# Side-chain swaps in a minibinder against a plant cystatin

The starting design is a 78-residue helical minibinder that lays its second and third helices against a cystatin domain-containing protein from Pentapetalae.

Target: MRHHCLLLLSLVLVSYAARRSESALGGWSPIKDVNDSHVAEIANYAVSEYDKRSGAKLTLVKVSKGETQVVAGTNYRLVLKVKNGSTTASYQATVLEKPWLHFRNLTSFKPLRS

Starting design: SFDFDPILATIKDERQRRGVLQIAGDIRQIYAEQQASGLSAREQLKIFRDQLKLYVSRGGDPAAARRMMEEIKRVVLQ

This is the structural model for those sequences.
């Protein structure tokens, strides 16, 4: 009984370690210039896509900060300041971009505590 | 197809080896997806060059990246 538990735990730990190890060089890195025109393009896509999916009418105010992650393509994780009418709020958006497919996908858009 | 084994054989550090394995997998996925897109060889190579530039900027081995880029050119331009 204990030998089977140790073997199962060992397999889980090996699987977890392999997954963590692969993300070590595939981790998130800060964007130096969040005012870069391509970052702005991704940010505008994120807000537009969220509005389309949710029925919201958000306006992008600025990109507060951002990170990229190297995958097959680029994951962007951006902190966006937006307006909803007279209200201002911050959201974190994640966008996957694959230029060779002319593909973007909004994978997360969630409010941040202010 | 891409042969990155000679590059992996020269890397002893376990974290660097796992990093090379990760970017190699990314390169294979990009190449497979590019076949559906109709990109020119020049456009394909630019995409790979940009991916490897990001990899190096994140602490990836520049020598490995250069060798990977040579293998990519061989496959794309054949």
């Amino acid at each position: 009984m204990r030998h089977h538990c140790l073997l199962l735990l060992s397999l889980v730990l090996v699987s977890y370690a392999a997954r963590r190890s692969e993300s070590a060089l595939g981790g998130w890195s800060p964007i130096k210039d969040v005012n870069d025109s391509h970052v702005a393009e991704i940010a505008n896509y994120a807000v537009s896509e969220y509005d389309k999916r949710s029925g919201a009418k958000l306006t992008l105010v600025k990109v507060s900060k951002g990170e990229t992650q190297v995958v097959a393509g680029t994951n962007y994780r951006l902190v966006l300041k937006v307006k909803n009418g007279s209200t201002t709020a911050s959201y974190q958006a994640t966008v996957l971009e694959k230029p060779w497919l002319h593909f973007r996908n909004l994978t997360s858009f969630k409010p941040l505590r202010s | 197809s891409f042969d990155f084994d000679p590059i992996l054989a020269t890397i002893k550090d376990e974290r660097q080896r796992r990093g090379v394995l990760q970017i190699a997998g990314d390169i294979r996925q990009i190449y497979a997806e590019q076949q559906a897109s109709g990109l020119s060889a020049r456009e394909q190579l630019k995409i790979f060059r940009d991916q490897l530039k990001l990899y190096v900027s994140r602490g990836g081995d520049p020598a490995a990246a250069r060798r990977m880029m040579e293998e990519i050119k061989r496959v794309v331009l054949q």

Binder D26, Q29, I30 and L54 surround the target stretch from V70 to A72, while Q51 hydrogen-bonds to the backbone of target V71 and G73. Nearby, target W100 rests against binder I30, Q34, L39 and I47. Binder E33 pairs with target K98, and binder R58 reaches target G27, S29 and V70. All structures and outcomes here are computed, and none has been confirmed by experiment.

## 1. I47→M

The swap I47→M, in binder helix 3, leaves predicted binding about the same. Methionine keeps isoleucine's contact with target W100 and also reaches P99, without evident benefit. The starting design stays.

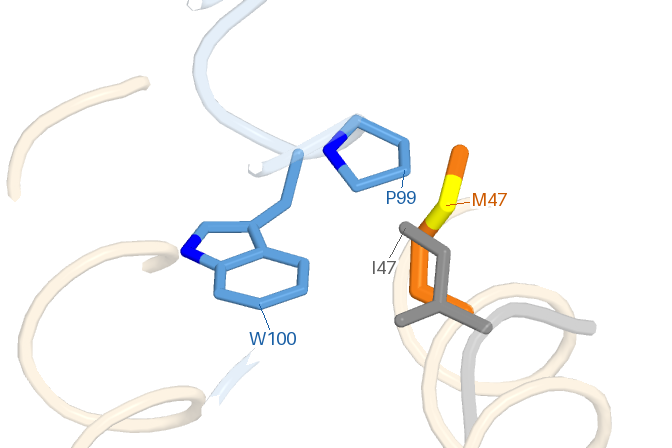
I47→M, with the old side chain in gray, the new one in orange, and target P99 and W100 in blue. Throughout, dashed lines are the polar contacts of just the one model drawn; only those that persist from model to model count as bonds in the text.

## 2. Y55→K

Y55→K, in helix 3, is predicted to impair binding severely. Tyrosine only grazes target L25 and V70, yet the lysine candidate cannot be placed reliably. Such light contacts do not explain so large a loss.

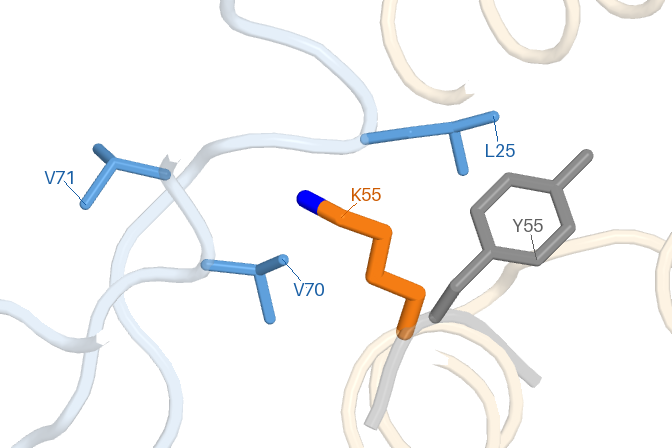
Y55→K, overlaid on the earlier pose, with target L25, V70 and V71.

## 3. Q51→S

With Q51→S in helix 3, the modelled interaction gets much weaker. Glutamine hydrogen-bonds to the backbone of target V71 and G73. Serine is probably too short to do so, and the binder's placement becomes uncertain.

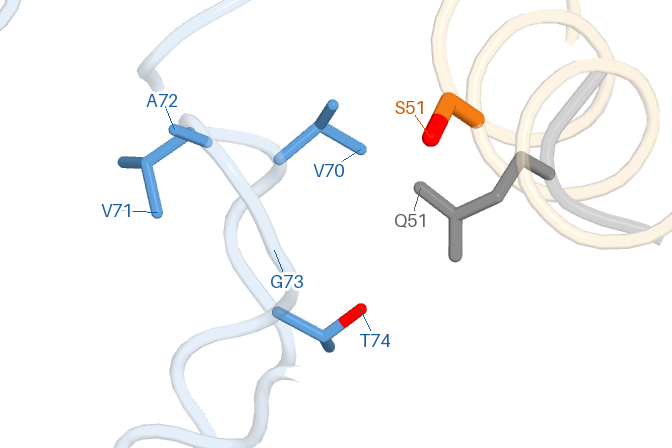
Q51→S beside target V70 through T74.

## 4. S37→N

The predicted effect of S37→N, in helix 2, is neutral. Serine brushes target W100, whereas asparagine lies against L101. Binder E33 gains packing with target K98 while binder Q51 loses it with target G73, and the swap is not kept.

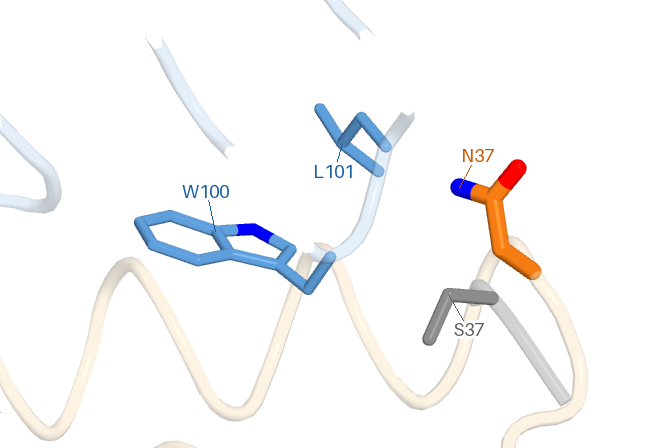
S37→N with target W100 and L101.

## 5. S37→Y

S37→Y makes the design less likely to bind, by the model. No dependable arrangement emerges, which suggests that serine's spot beside target W100 has little room for an aromatic ring.

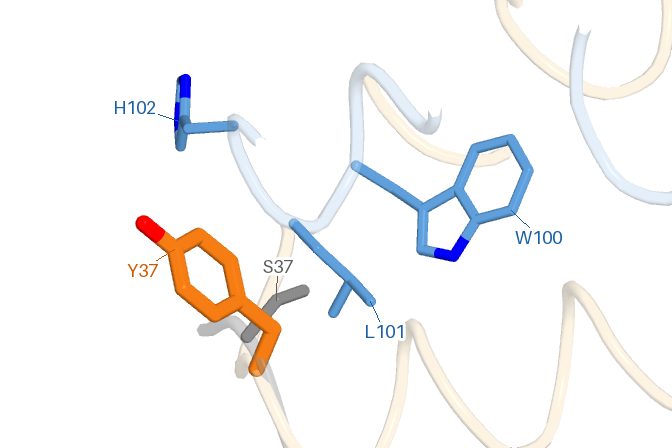
S37→Y near target W100, L101 and H102.

## 6. I47→W

For I47→W, the predicted effect is strongly negative. Isoleucine fits against target W100, but the tryptophan candidate finds no convincing position. Its double ring may be too bulky for a site that tolerates flexible methionine.

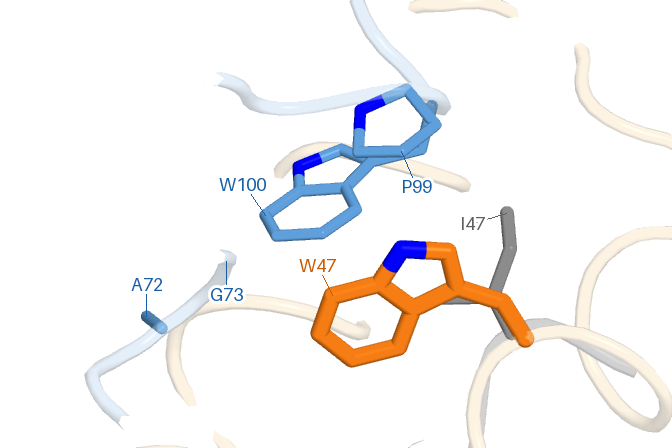
I47→W, superposed on the earlier pose, with target A72, G73, P99 and W100.

## 7. E33→S

E33→S, in helix 2, greatly weakens the modelled interaction. Glutamate forms a salt bridge with target K98 and a hydrogen bond to W100. Serine has neither its charge nor its reach, which plausibly explains why the complex is no longer well defined.

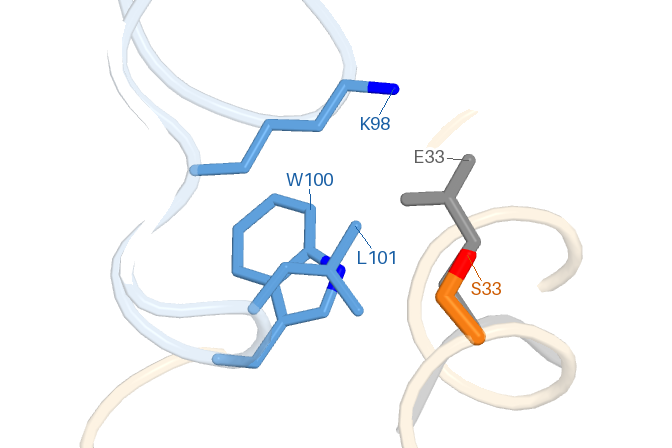
E33→S, overlaid on the earlier pose, with target K98, W100 and L101.

## 8. I47→H

I47→H is predicted to improve binding. Histidine adds target P99 to the existing W100 contact, and binder E33 now packs against target K98. Methionine also reaches P99, so the advantage may lie in how a compact, flat ring fits there. This candidate becomes the best design so far.

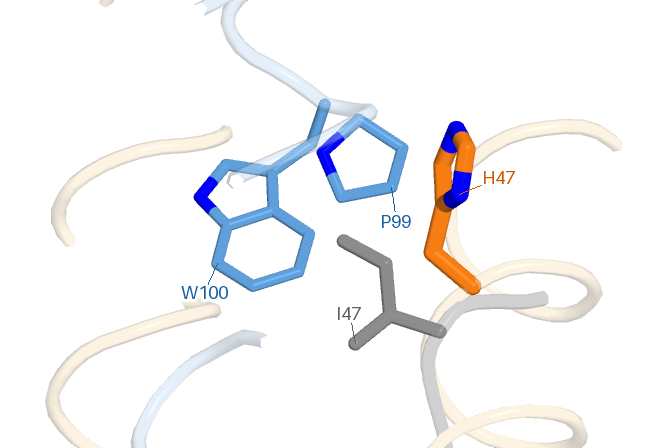
I47→H beside target P99 and W100.

## 9. R58→Y

The swap R58→Y, in helix 3, has a negative predicted effect. In the best design so far, arginine lies against target S29 and V70 and hydrogen-bonds to T68. Tyrosine instead bonds to the G27 backbone and contacts G27, W28 and S29, apparently a poor trade for T68 and V70. Binder E33 also loses its packing against target K98.

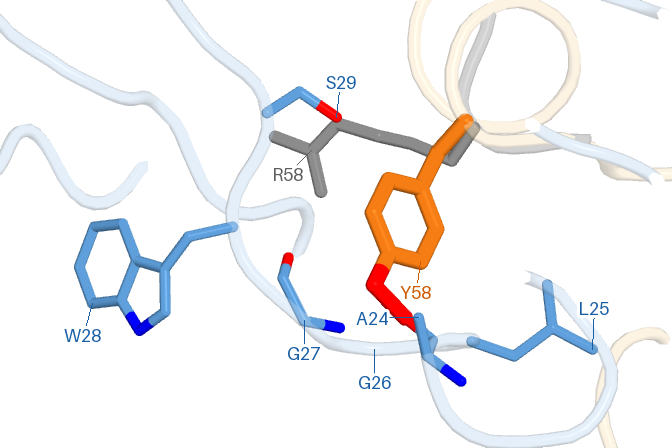
R58→Y, with the old binder laid onto the new pose, beside target A24 through S29.

## 10. S37→A

With S37→A, the modelled interaction gets stronger, and the swap is carried forward. Serine skims target W100 and L101, alanine skims only L101, and binder Q51 loses its packing against target G73. These contacts do not explain the gain, though alanine's preference for helices might.

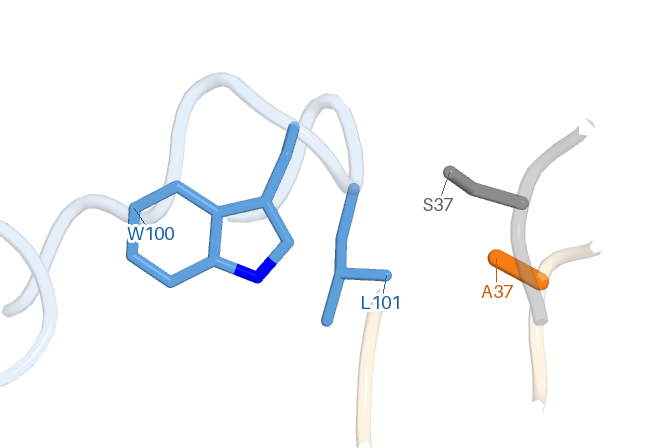
S37→A next to target W100 and L101.

## 11. Q51→R

Q51→R is predicted to impair binding. Arginine preserves the backbone bonds to target V71 and G73, adds a hydrogen bond to T74, and presses against G73 and W100. The cost of accommodating a long, charged side chain may outweigh the added contacts.

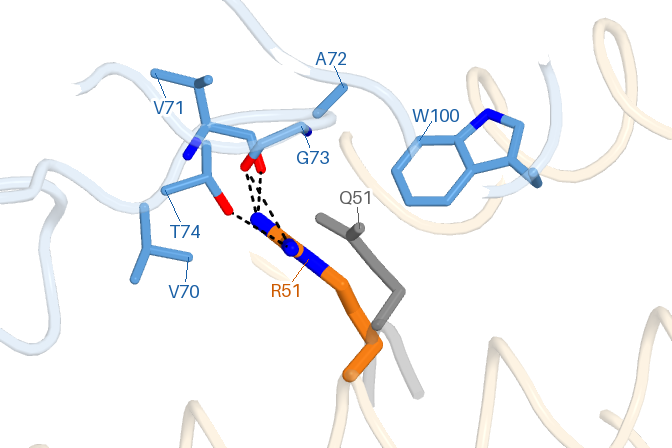
Q51→R with target V70 through T74 and W100.

## 12. R58→H

By the model, the R58→H candidate is more likely to bind. Histidine retains arginine's contacts with target S29, T68 and V70, adding a hydrogen bond to S29 and packing against T68 and Q69. Binder Q51 and L54 also settle against target G73 and T74, respectively. A small polar ring seems to suit these hydroxyl groups, and the swap joins the best design so far.

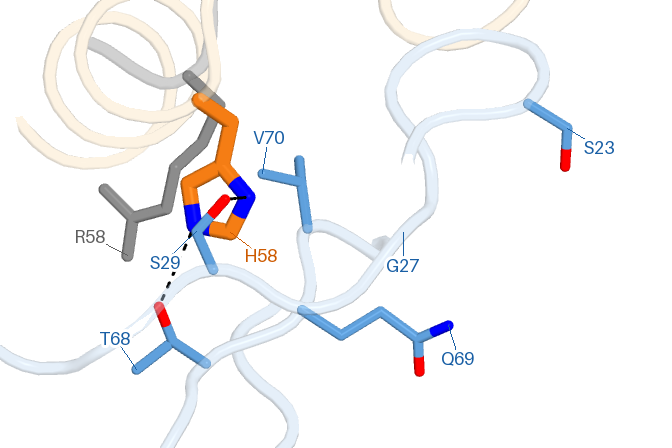
R58→H among target S29, T68, Q69 and V70.

## 13. I23→W

I23→W, in helix 2, weakens the modelled interaction. Isoleucine only just reaches target V70, while tryptophan leans on L25. Binder Y55 gains packing with target V70, but binder Q51 loses it with target G73, so the added bulk may disturb the neighbouring fit.

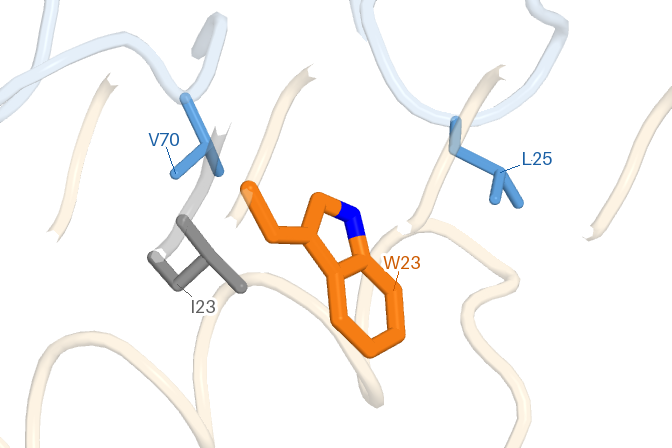
I23→W near target L25 and V70.

## 14. Q51→L

The predicted effect of Q51→L is sharply negative. Leucine's hydrocarbon side chain cannot hydrogen-bond to the backbone of target V71 and G73, and it merely grazes V70. Together with serine and arginine, it points to a need for a neutral polar group at glutamine's length.

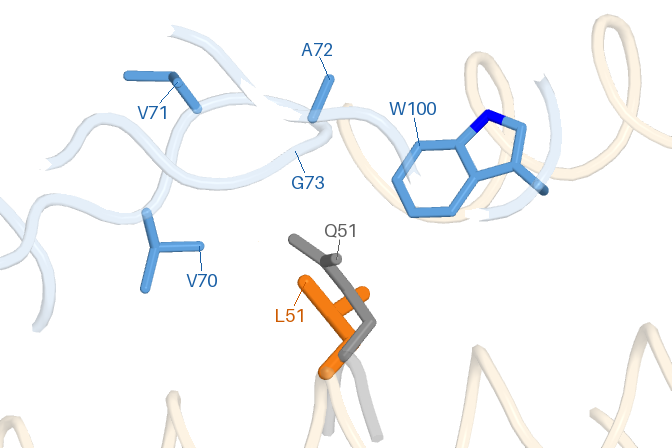
Q51→L beside target V70 through G73 and W100.

## 15. R15→W

R15→W, in helix 2, makes binding less likely in the model. Arginine lightly touches target E22 and L25, whereas tryptophan rests against R20. The contacts offer no clear reason for the decline.

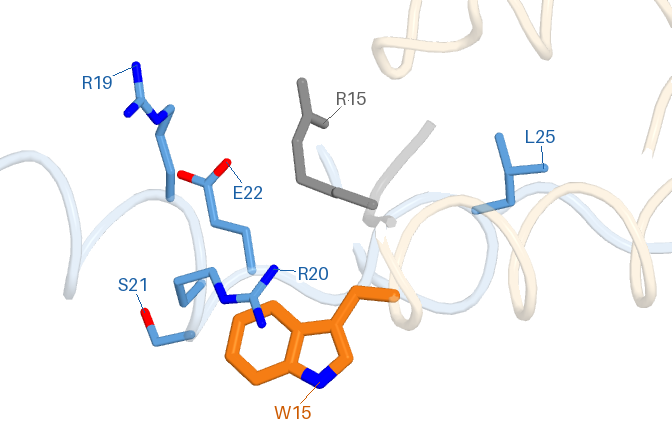
R15→W with target R19 through E22 and L25.

## 16. R15→Q

Predicted binding is essentially unchanged by R15→Q, which is not kept. Faint contacts with target E22 and L25 give way to faint ones with A24 and L25, so a positive charge seems unnecessary here.

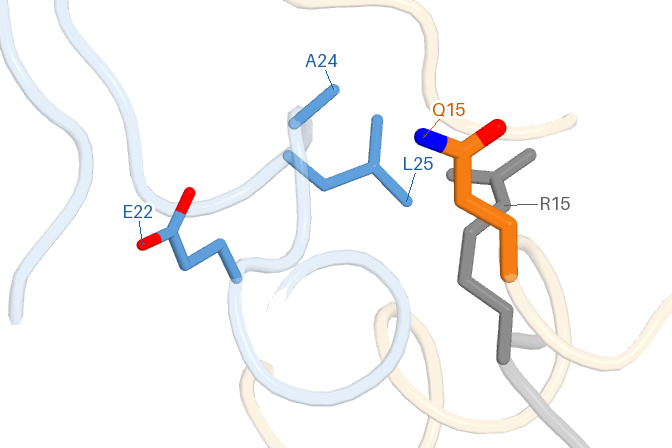
R15→Q near target E22, A24 and L25.

## 17. L54→Y

L54→Y, in helix 3, is predicted to impair binding greatly. Leucine's packing against target V70 and T74 is replaced by a hydrogen bond to Y76. The new bond apparently cannot make up for losing a close aliphatic fit.

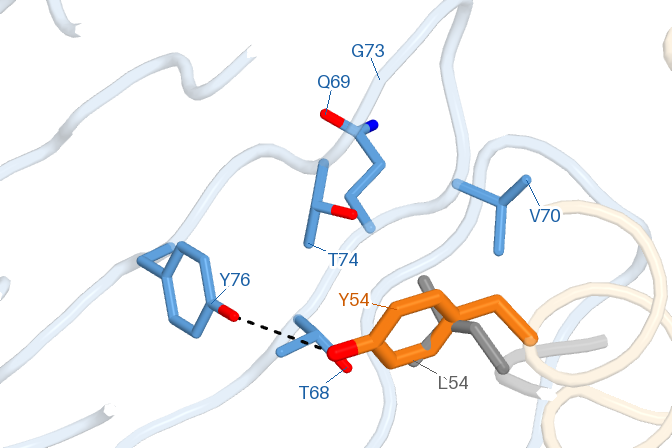
L54→Y with target V70, T74 and Y76.

## 18. Q22→L

With Q22→L in helix 2, the modelled interaction holds steady. Both side chains make only glancing contact with target L25 and G26, so polarity probably matters little here. Glutamine stays.

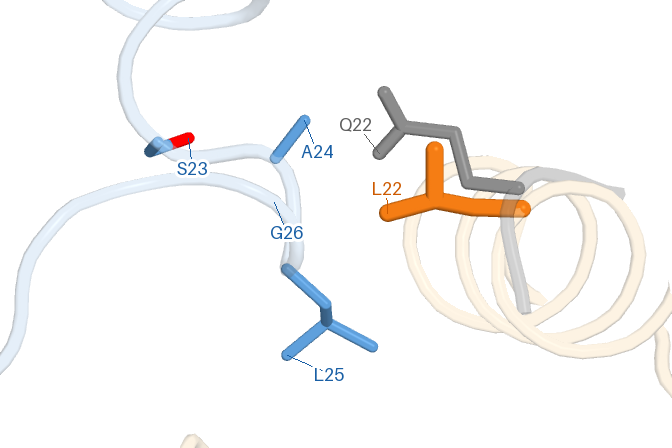
Q22→L beside target S23 through G26.

## 19. E33→Q

The E33→Q candidate is far less likely to bind, by the model. Glutamine keeps the hydrogen bond to target W100 and the contact with L101, but loses both the salt bridge and the packing with K98. Since the side chains are similar in size, the missing negative charge is the likely cause.

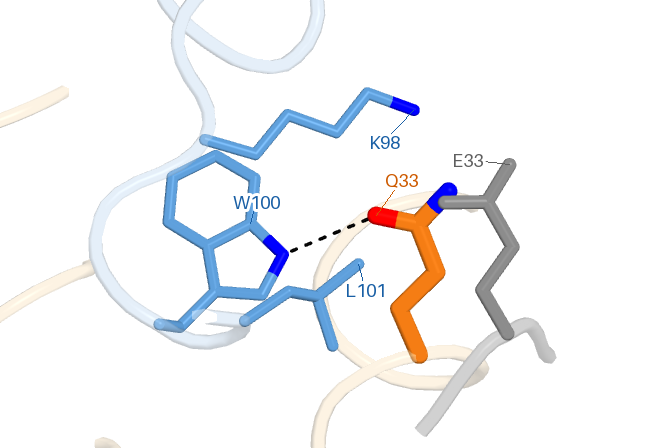
E33→Q with target K98, W100 and L101.

## The resulting design and the target's preferences

The best design overall is candidate 12, carrying S37→A/I47→H/R58→H. It is predicted to bind far better than the start, with a confidently modelled interface.

Final design: SFDFDPILATIKDERQRRGVLQIAGDIRQIYAEQQAAGLSAREQLKHFRDQLKLYVSHGGDPAAARRMMEEIKRVVLQ

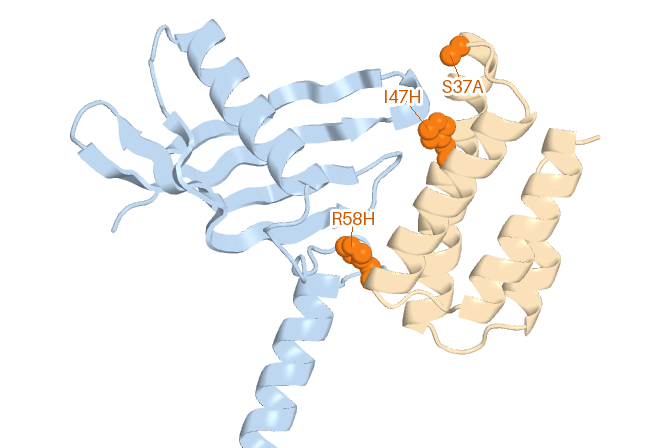
The final complex, with the target in pale blue, the binder in pale orange and the side chains of S37→A/I47→H/R58→H as orange spheres.

The predictions favor a binder that holds both the target's V70 to G73 stretch and its K98 to L101 patch. At the first, they favor glutamine at binder position 51 for backbone hydrogen bonds, leucine at 54 for packing, and histidine at 58 to engage neighbouring target S29 and T68. Tyrosine at 55, finally resting on target L25, is much preferred to lysine. At the second, they favor negatively charged glutamate at 33, histidine's compact ring at 47 and a small alanine at 37. Binder D26, Q29, I30, Q34 and L39 complete the interface, though no swap tests them.

Binder positions 15 and 22 tolerate some change. The predictions argue against removing the charge at 33, placing short, nonpolar or positively charged side chains at 51, and introducing large aromatic rings at 15, 23, 37, 47, 54 or 58.